Side-chain replacements in a minibinder against a Serinibacter arcticus protein

The target is a tetracyclin repressor-like C-terminal group 31 domain-containing protein from Serinibacter arcticus, possibly represented here by a single domain. The binder has 93 residues.

Target sequence: MPRPPSDRPARIADASLEIIATSGLHALTHRTIDARLGFPAGTTSYYARTRAELVNRALTALIERFDEATLDFPIDEITTDEQAVTAVTTVTAVLTSQVTDQIARYVLLIDLRDDPELHPLINATSRVQQRVTTLVADLLEQVGIPDPKVHALGLTALIDGLVLAKLAGGSPVSIEDAIRVYWAGLPRS

Starting binder: RRAERFSNHGDFFVDYVVEELERIARRRKSSSNSSRRPSLFSKLVRLVIDFSRVRDRARRDDDDDDDDDDAEEELEELFEKILDVLEELLALA

Predicted starting complex, target first:
Amino acid sequence: MPRPPSDRPARIADASLEIIATSGLHALTHRTIDARLGFPAGTTSYYARTRAELVNRALTALIERFDEATLDFPIDEITTDEQAVTAVTTVTAVLTSQVTDQIARYVLLIDLRDDPELHPLINATSRVQQRVTTLVADLLEQVGIPDPKVHALGLTALIDGLVLAKLAGGSPVSIEDAIRVYWAGLPRS
Amino acid sequence: RRAERFSNHGDFFVDYVVEELERIARRRKSSSNSSRRPSLFSKLVRLVIDFSRVRDRARRDDDDDDDDDDAEEELEELFEKILDVLEELLALA
Repeated sequence: MPRPPSDRPARIADASLEIIATSGLHALTHRTIDARLGFPAGTTSYYARTRAELVNRALTALIERFDEATLDFPIDEITTDEQAVTAVTTVTAVLTSQVTDQIARYVLLIDLRDDPELHPLINATSRVQQRVTTLVADLLEQVGIPDPKVHALGLTALIDGLVLAKLAGGSPVSIEDAIRVYWAGLPRS
Repeated sequence: RRAERFSNHGDFFVDYVVEELERIARRRKSSSNSSRRPSLFSKLVRLVIDFSRVRDRARRDDDDDDDDDDAEEELEELFEKILDVLEELLALA
């Protein structure tokens, strides 16, 4: 007899990311999730038996959200520097609006840095991060910037720095001004 | 008032969109309805780029007033759509 589909895995993932973002990876336990969601004790253990599985589930949910966010970017419609600066500025602002997910990403990136199985899922070698860097390189190439892969690394680093400054640092930095100054320094062939 | 917002922010609309996204970020408390937000963000990015392209075509030093009126109407329509997406994002926050 089929049961109605359960939303518990998605709710556990959401609660996990919220706990990581607000209280740190240290606070992520089966007990804290059950308490946050009003589940009977032991409920989360059914879905993720160990703490390592719990962390992996939270990571996987975060990665899936970022994969969805790297959808069909209208790269072919961006043909001028002004359009590219506008696009990068807007995307950076969107990233800053994803408060829980971005803070959770920073916590996981730092706390898992010595974990050889989990860190590669979210670090610079990850599939999702490489897809982002490739998209930025394609954008730079589209508007005529030489060595686009090299400069995509720099621009991606600037974007991450801006997101961190806004979300954790409370910086009044202008996203657009920072990107525009960086863009003006890029080489032209 | 949307017409007033367009008049006040048309030349600096990227700053306006960034400020609204920051306001939405400050109000977010939970991830309810999170499955709808990625498509809204993609739509927002497309609309902002479209706005930028139309504005670039409609440079103000043209002498053809008819083209200016058509471009201005298109920019107003795009701005309205941007506001619609921002309002929907705010409702989800």

The site is largely helical, with a loop contributing target Asp72, Phe73, Pro74 and Ile78. It combines nonpolar residues such as Val91, Ala93 and Val94 with several threonines and the charged Glu77, Lys166 and Glu176. The binder meets it through helices 1 and 2.

All structures and binding effects described here are computed, not measured. Each trial makes replacements in the template, the best binder so far, and is compared with it.

Trial 1. After Asp15→Ala/Val48→Ile, the binder is predicted to bind more loosely. In helix 1, Ala15 removes a negative charge near target Glu176 but makes no steady contact. In helix 2, Ile48 rests on target Thr90 as valine does, while binder Arg53 loses its packing against target Gln83. Relief of the repulsion appears insufficient to offset the other changes, and the starting design remains the template.

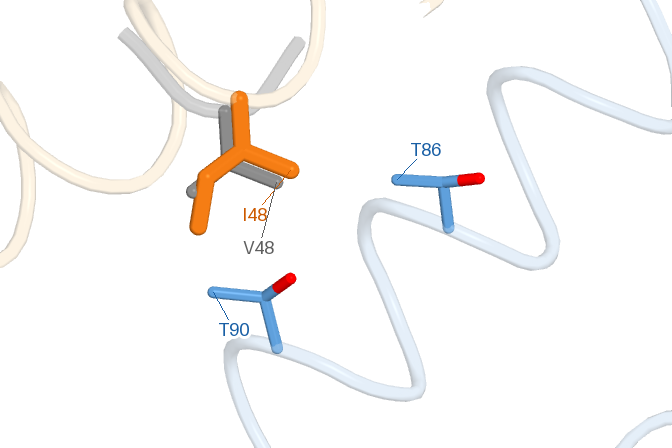
Val48→Ile beside target Thr86 and Thr90, with the old side chain gray, the new one orange and target residues blue. Here and below, any dashes link polar atoms that lie close in one sampled model; some don't hold up in repeat predictions, and the text doesn't count them.

Trial 2. Binding after Lys29→Ile/Arg53→Glu is predicted to be worse than that of the template. Loop position 29 has no steady contact either way. Binder Arg53, in helix 2, lies against target Glu77 and Gln83 and forms a salt bridge with the former, whereas glutamate only hydrogen-bonds to Gln83. The pose shifts, and binder Arg46 loses its hydrogen bond to the target Asp72 backbone. Charge reversal beside an acidic residue is a plausible cause.

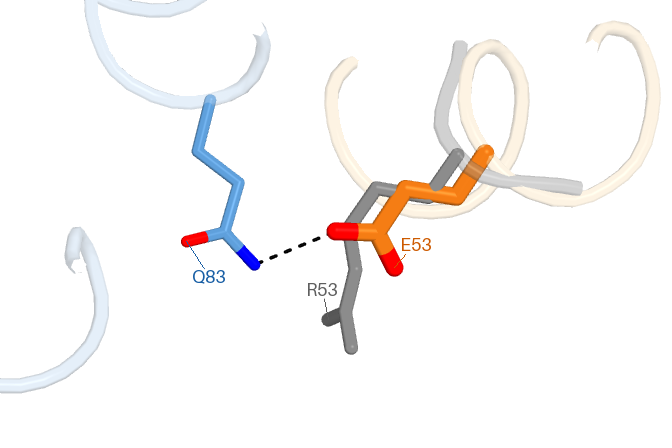
Arg53→Glu near target Gln83, with the old binder laid onto the new pose.

Trial 3. Val45→Ile/Arg53→Gln is expected to make the binder looser than the template. Ile45, in helix 2, keeps valine's contacts with target Phe73 and Val91 and adds Val94. Gln53 retains the packing and hydrogen-bonds to the target Glu77 backbone, but a neutral amide cannot form the salt bridge. Binder Leu21 also loses contact with target Ser97. These losses may outweigh the added nonpolar contact.

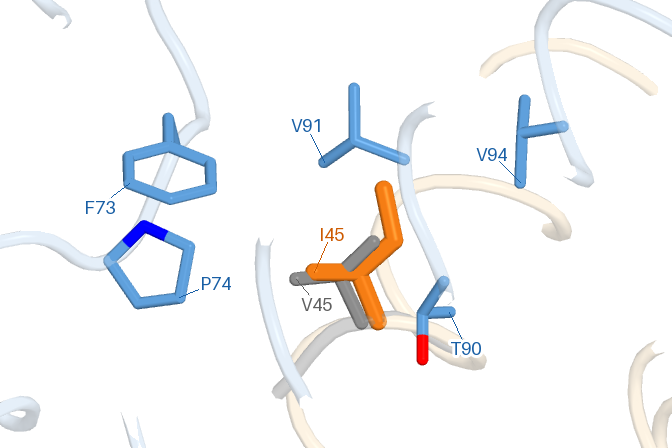
Val45→Ile among target Phe73, Pro74, Thr90, Val91 and Val94.

Trial 4. After Ala25→Gly/Ser42→Ala, the binder is predicted to bind tighter, and this variant becomes the template. Ala25, in helix 1, sits against target Ser97, while glycine only grazes Ser97 and Val99. Position 42 has no steady contact, although alanine generally stabilizes a helix better than serine. The contacts do not explain the gain.

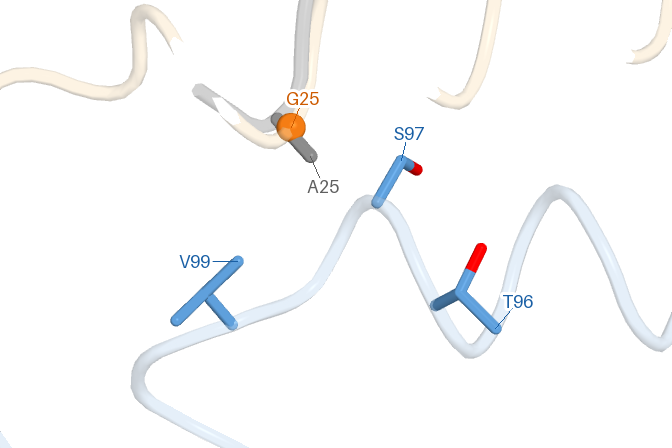
Ala25→Gly near target Thr96, Ser97 and Val99.

Trial 5. Predicted binding after Gly25→Ala/Arg46→Ser is far worse than that of the template. Ala25 returns to target Ser97. In helix 2, Ser46 gives up arginine's hydrogen bond to the target Asp72 backbone, instead touching Pro74 and hydrogen-bonding to Glu77. Binder Arg53 loses its salt bridge and packing as well. Removing a long, positive side chain may unsettle this acidic region, though the reversal at position 25 could contribute.

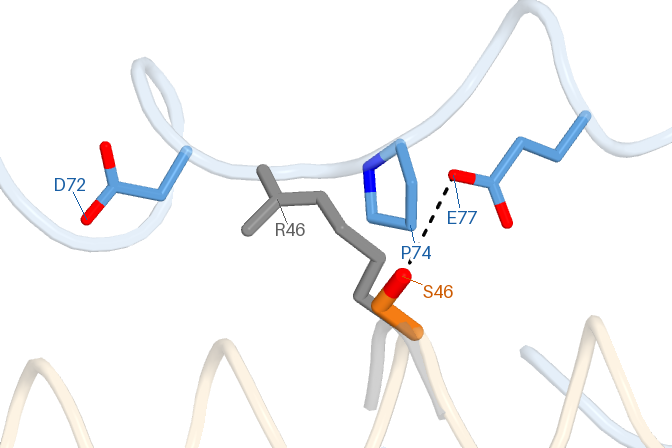
Arg46→Ser beside target Asp72, Pro74 and Glu77.

Trial 6. Glu22→Asp/Arg55→Leu is predicted to leave the binder neither tighter nor looser, and the template is kept. Aspartate, one carbon shorter, loses the salt bridge from helix 1 to target Lys166. Position 55, in helix 2, has no steady contact before or after. Either the bridge contributes little or Leu55 compensates for it.

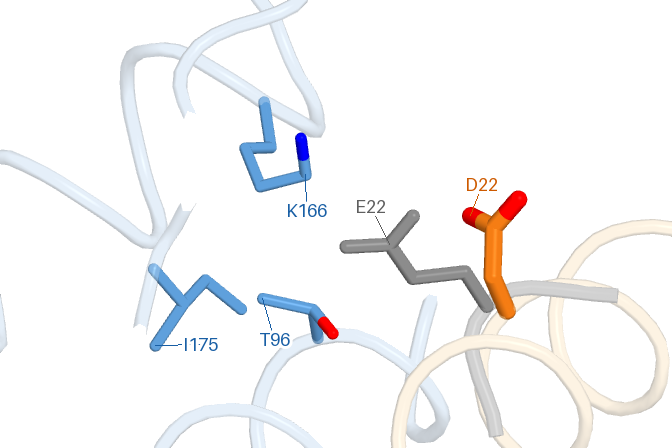
Glu22→Asp near target Thr96, Lys166 and Ile175.

Trial 7. After Ser31→Lys/Val48→Ala, the binder is expected to bind much more loosely. Loop position 31 only brushes target Glu18 with either side chain. Ala48 still meets target Thr90 but offers less nonpolar surface, and binder Asp56 loses a hydrogen bond to target Gln83. Together with trial 1, this suggests that valine fits position 48 well, although neither trial isolates it.

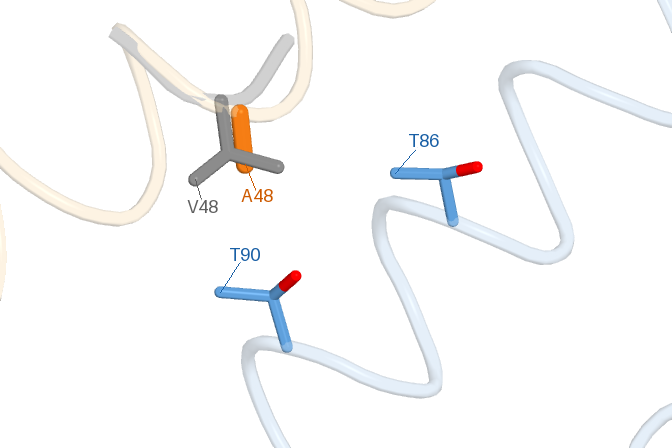
Val48→Ala beside target Thr86 and Thr90.

Trial 8. Binding after Phe41→Tyr/Asp56→Asn is expected to be worse than that of the template. Both positions lie in helix 2. Tyr41 keeps the contacts with target Val94 and Gln98, but Asn56 forfeits aspartate's hydrogen bonds to Thr80 and Gln83, perhaps because an amide is a weaker acceptor. Binder Val45 and Val48 also lose their original nonpolar contacts, and new contacts along the target's Asp72 to Glu77 stretch apparently do not compensate.

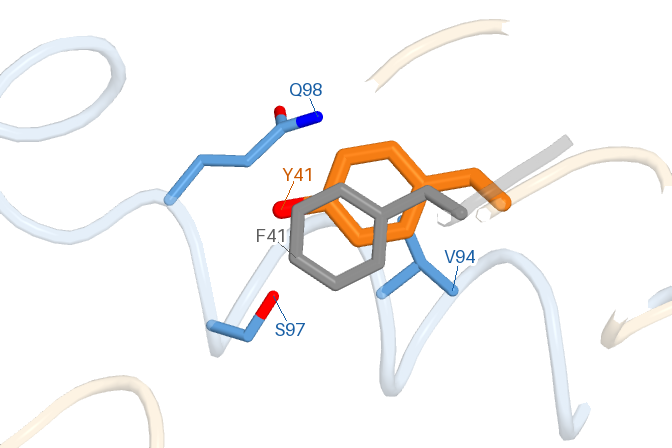
Phe41→Tyr beside target Val94, Ser97 and Gln98.

Trial 9. Lys29→Asn/Ser52→Asn is predicted to make the binder much looser than the template. Asn29 makes only glancing contact with target Glu18. In helix 2, Asn52 hydrogen-bonds to target Thr86, where serine simply packs. However, binder Val45 leaves target Phe73 and Val91, binder Ile49 leaves Pro74, and binder Asp56 approaches the like-charged Glu82. The larger side chain may gain its bond at the expense of the helix's fit.

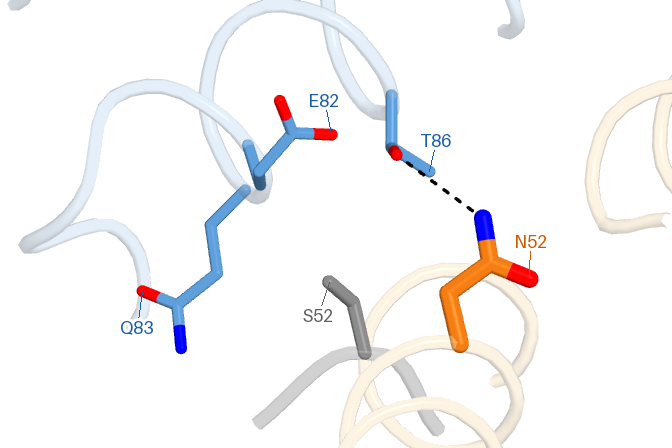
Ser52→Asn near target Glu82, Gln83 and Thr86.

Trial 10. After Ser32→Glu/Arg46→Phe, the binder is predicted to bind far more loosely. Loop position 32 stays in marginal contact with target Glu18, now with a like charge. Phe46 lies against target Asp72 and Pro74 but cannot donate arginine's hydrogen bond. Binder Ser52 loses target Thr86, and binder Asp56 loses its bond to Gln83. As in trial 5, the result is consistent with a preference for arginine at position 46.

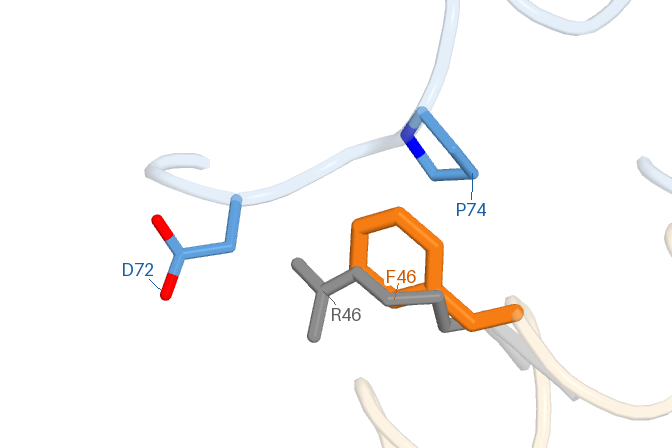
Arg46→Phe beside target Asp72 and Pro74.

Trial 11. Predicted binding after Asp15→Gln/Val45→Ile is better than that of the template, and both replacements are carried forward. Gln15 removes the like charge near target Glu176, which it touches only lightly. Ile45 again reaches target Val94 in addition to Phe73 and Val91, this time with binder Arg53 in place, unlike in trial 3. Reduced repulsion and fuller nonpolar packing may both help, but their shares cannot be separated.

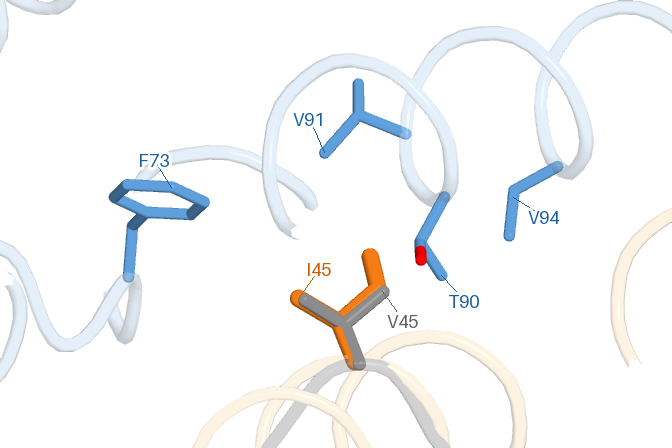
Val45→Ile among target Phe73, Thr90, Val91 and Val94.

Trial 12. Leu21→Asn/Ile45→Thr is expected to make the binder far looser, and the model cannot place it reliably on the target. In the template, Leu21 of helix 1 covers target Ala93, Val94 and Ser97, while Ile45 meets Val94 from helix 2. Polar side chains at both positions probably undermine this shared hydrophobic patch.

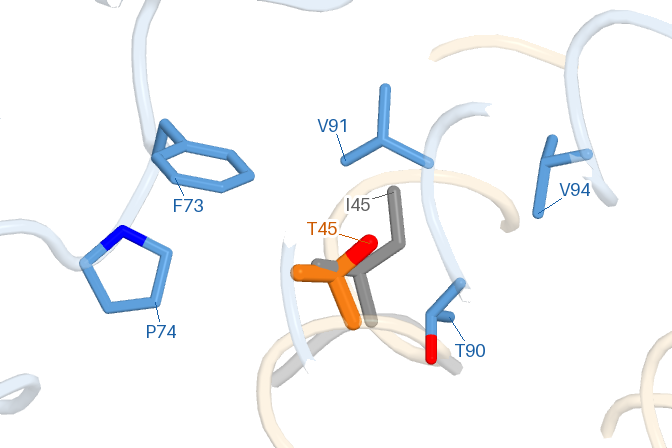
Ile45→Thr with target Phe73, Pro74, Thr90, Val91 and Val94.

Trial 13. After Asp11→Glu/Glu22→Asp, the binder is predicted to bind as before, and the template stands. Position 11, in helix 1, has no steady contact with either acid. Asp22 again loses the salt bridge to target Lys166. A second neutral result with a different accompanying replacement suggests that this bridge matters little.

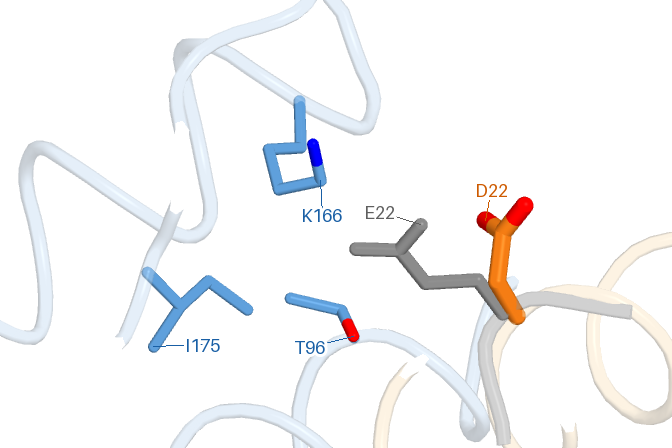
Glu22→Asp with target Thr96, Lys166 and Ile175.

Trial 14. Binding after Leu21→Ser/Asp56→Ala is predicted to be far worse than that of the template, with no dependable binding arrangement. Serine lacks the nonpolar bulk that leucine sets against target Ala93 and Val94, and alanine cannot form aspartate's hydrogen bonds to target Thr80 and Gln83. The resemblance to trial 12 implicates binder Leu21, although each trial also alters another interface residue.

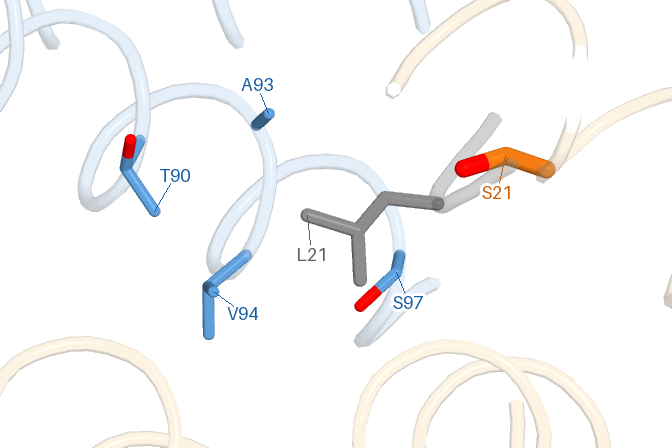
Leu21→Ser near target Thr90, Ala93, Val94 and Ser97, with the variant laid onto the earlier design's pose.

Trial 15. Glu22→Gln/Arg53→Gln is predicted to make the binder looser than the template. Gln22 trades the salt bridge for faint contacts with target Thr96, Lys166 and Ile175. Gln53 loses arginine's packing and backbone hydrogen bond at target Glu77 and only skims Gln83, to which binder Asp56 no longer bonds. Since trials 6 and 13 tolerate losing the Lys166 bridge, position 53 is the likelier cause.

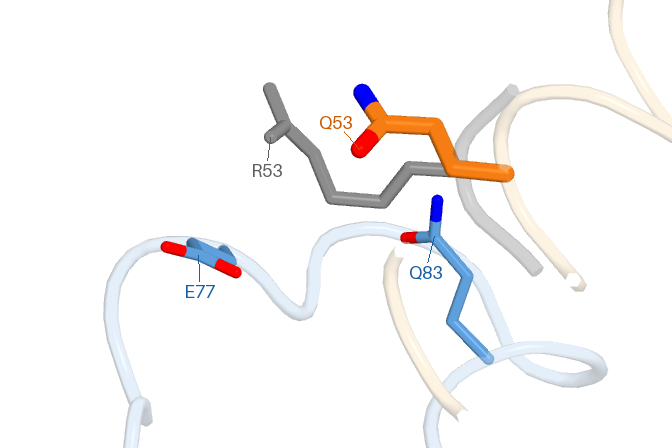
Arg53→Gln beside target Glu77 and Gln83.

Trial 16. After Lys29→Met/Arg53→His, the binder is expected to bind more loosely. Position 29 remains without steady contact. His53 hydrogen-bonds to target Gln83 but no longer engages Glu77. Binder Asp56 loses its own bond to Gln83, while binder Ile45 gains target Pro74. Shorter and mostly uncharged, histidine seems unable to span both target residues as arginine does.

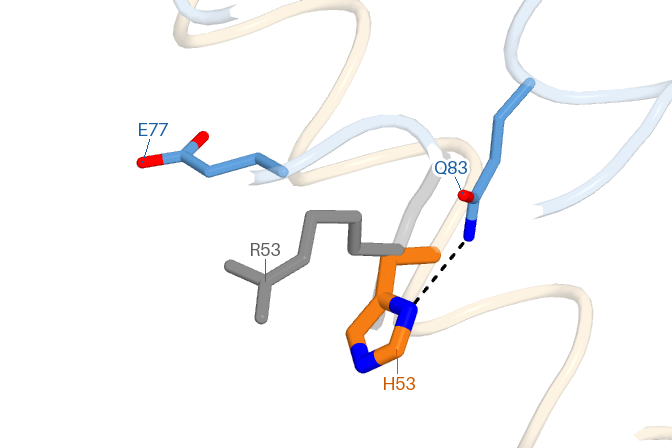
Arg53→His beside target Glu77 and Gln83.

Trial 17. Predicted binding after Lys29→Val/Phe41→Asn is on par with that of the template, which is retained. Val29, like lysine, makes no steady contact. Asn41 keeps target Val94 but loses Gln98. An aromatic ring therefore appears dispensable here, which points to Asp56→Asn as the more probable liability in trial 8.

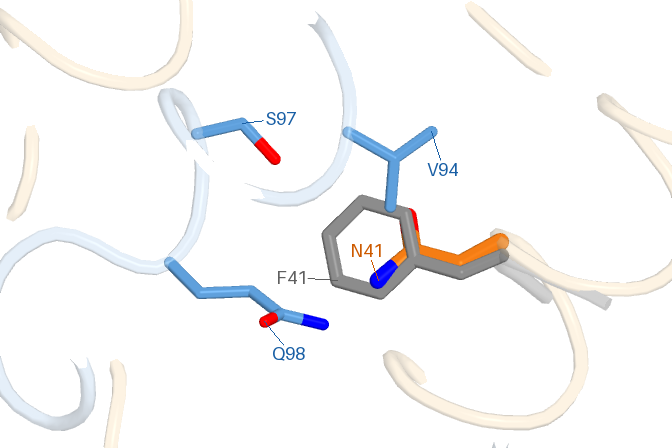
Phe41→Asn beside target Val94, Ser97 and Gln98.

Trial 18. Arg55→Leu/Leu83→Gln is predicted to make the binder tighter than the template, and both replacements are kept. Neither binder position 55, in helix 2, nor binder position 83, in helix 3, has steady target contact before or after, so the contacts do not account for the gain. Leu55 also appears in the neutral trial 6, but neither replacement is tested alone.

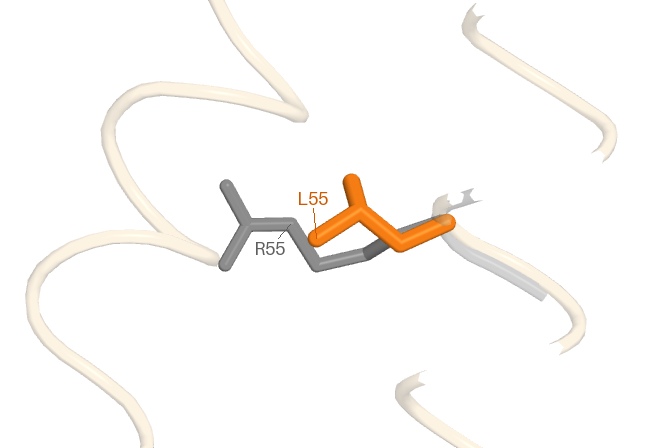
Arg55→Leu, with no target residue close enough to be drawn.

The best design overall is that of trial 18, which carries Asp15→Gln/Ala25→Gly/Ser42→Ala/Val45→Ile/Arg55→Leu/Leu83→Gln. It is predicted to bind far better than the starting design, with a confidently modelled interface.

Final binder: RRAERFSNHGDFFVQYVVEELERIGRRRKSSSNSSRRPSLFAKLIRLVIDFSRVLDRARRDDDDDDDDDDAEEELEELFEKIQDVLEELLALA

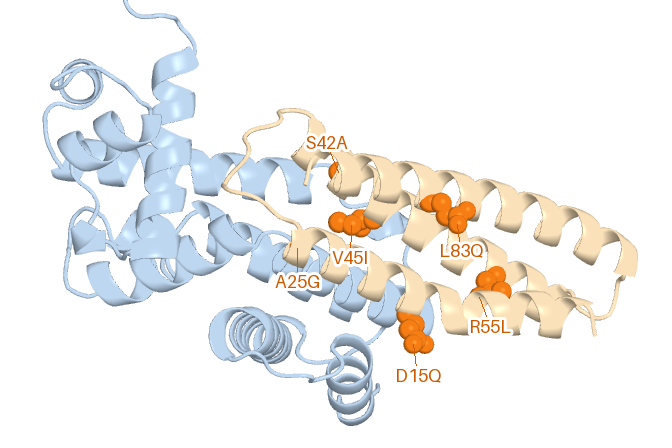
The whole final complex, with the target pale blue, the binder pale orange and side chains that differ from the start as orange spheres.

For this target, the predictions favor a nonpolar center, with binder Leu21 and Ile45 covering the patch formed by target Phe73, Val91, Ala93 and Val94. Binder Val48 on target Thr90 and a small Ser52 on Thr86 complete the fit. Binder Val14, Val18 and Ile49 add packing but are not varied.

Along the target's acidic stretch, the predictions favor arginine at binder positions 46 and 53, both of which form salt bridges with target Glu77 in the final model. They also favor binder Asp56 as an acceptor for target Thr80 and Gln83, and neutral Gln15 near target Glu176. Binder positions 22 and 41 appear more tolerant.

The changes to avoid are polar side chains at binder positions 21 and 45, loss of either arginine or of Asp56, resizing of Val48 and enlargement of Ser52. Because every trial pairs replacements, these preferences for individual positions remain inferences.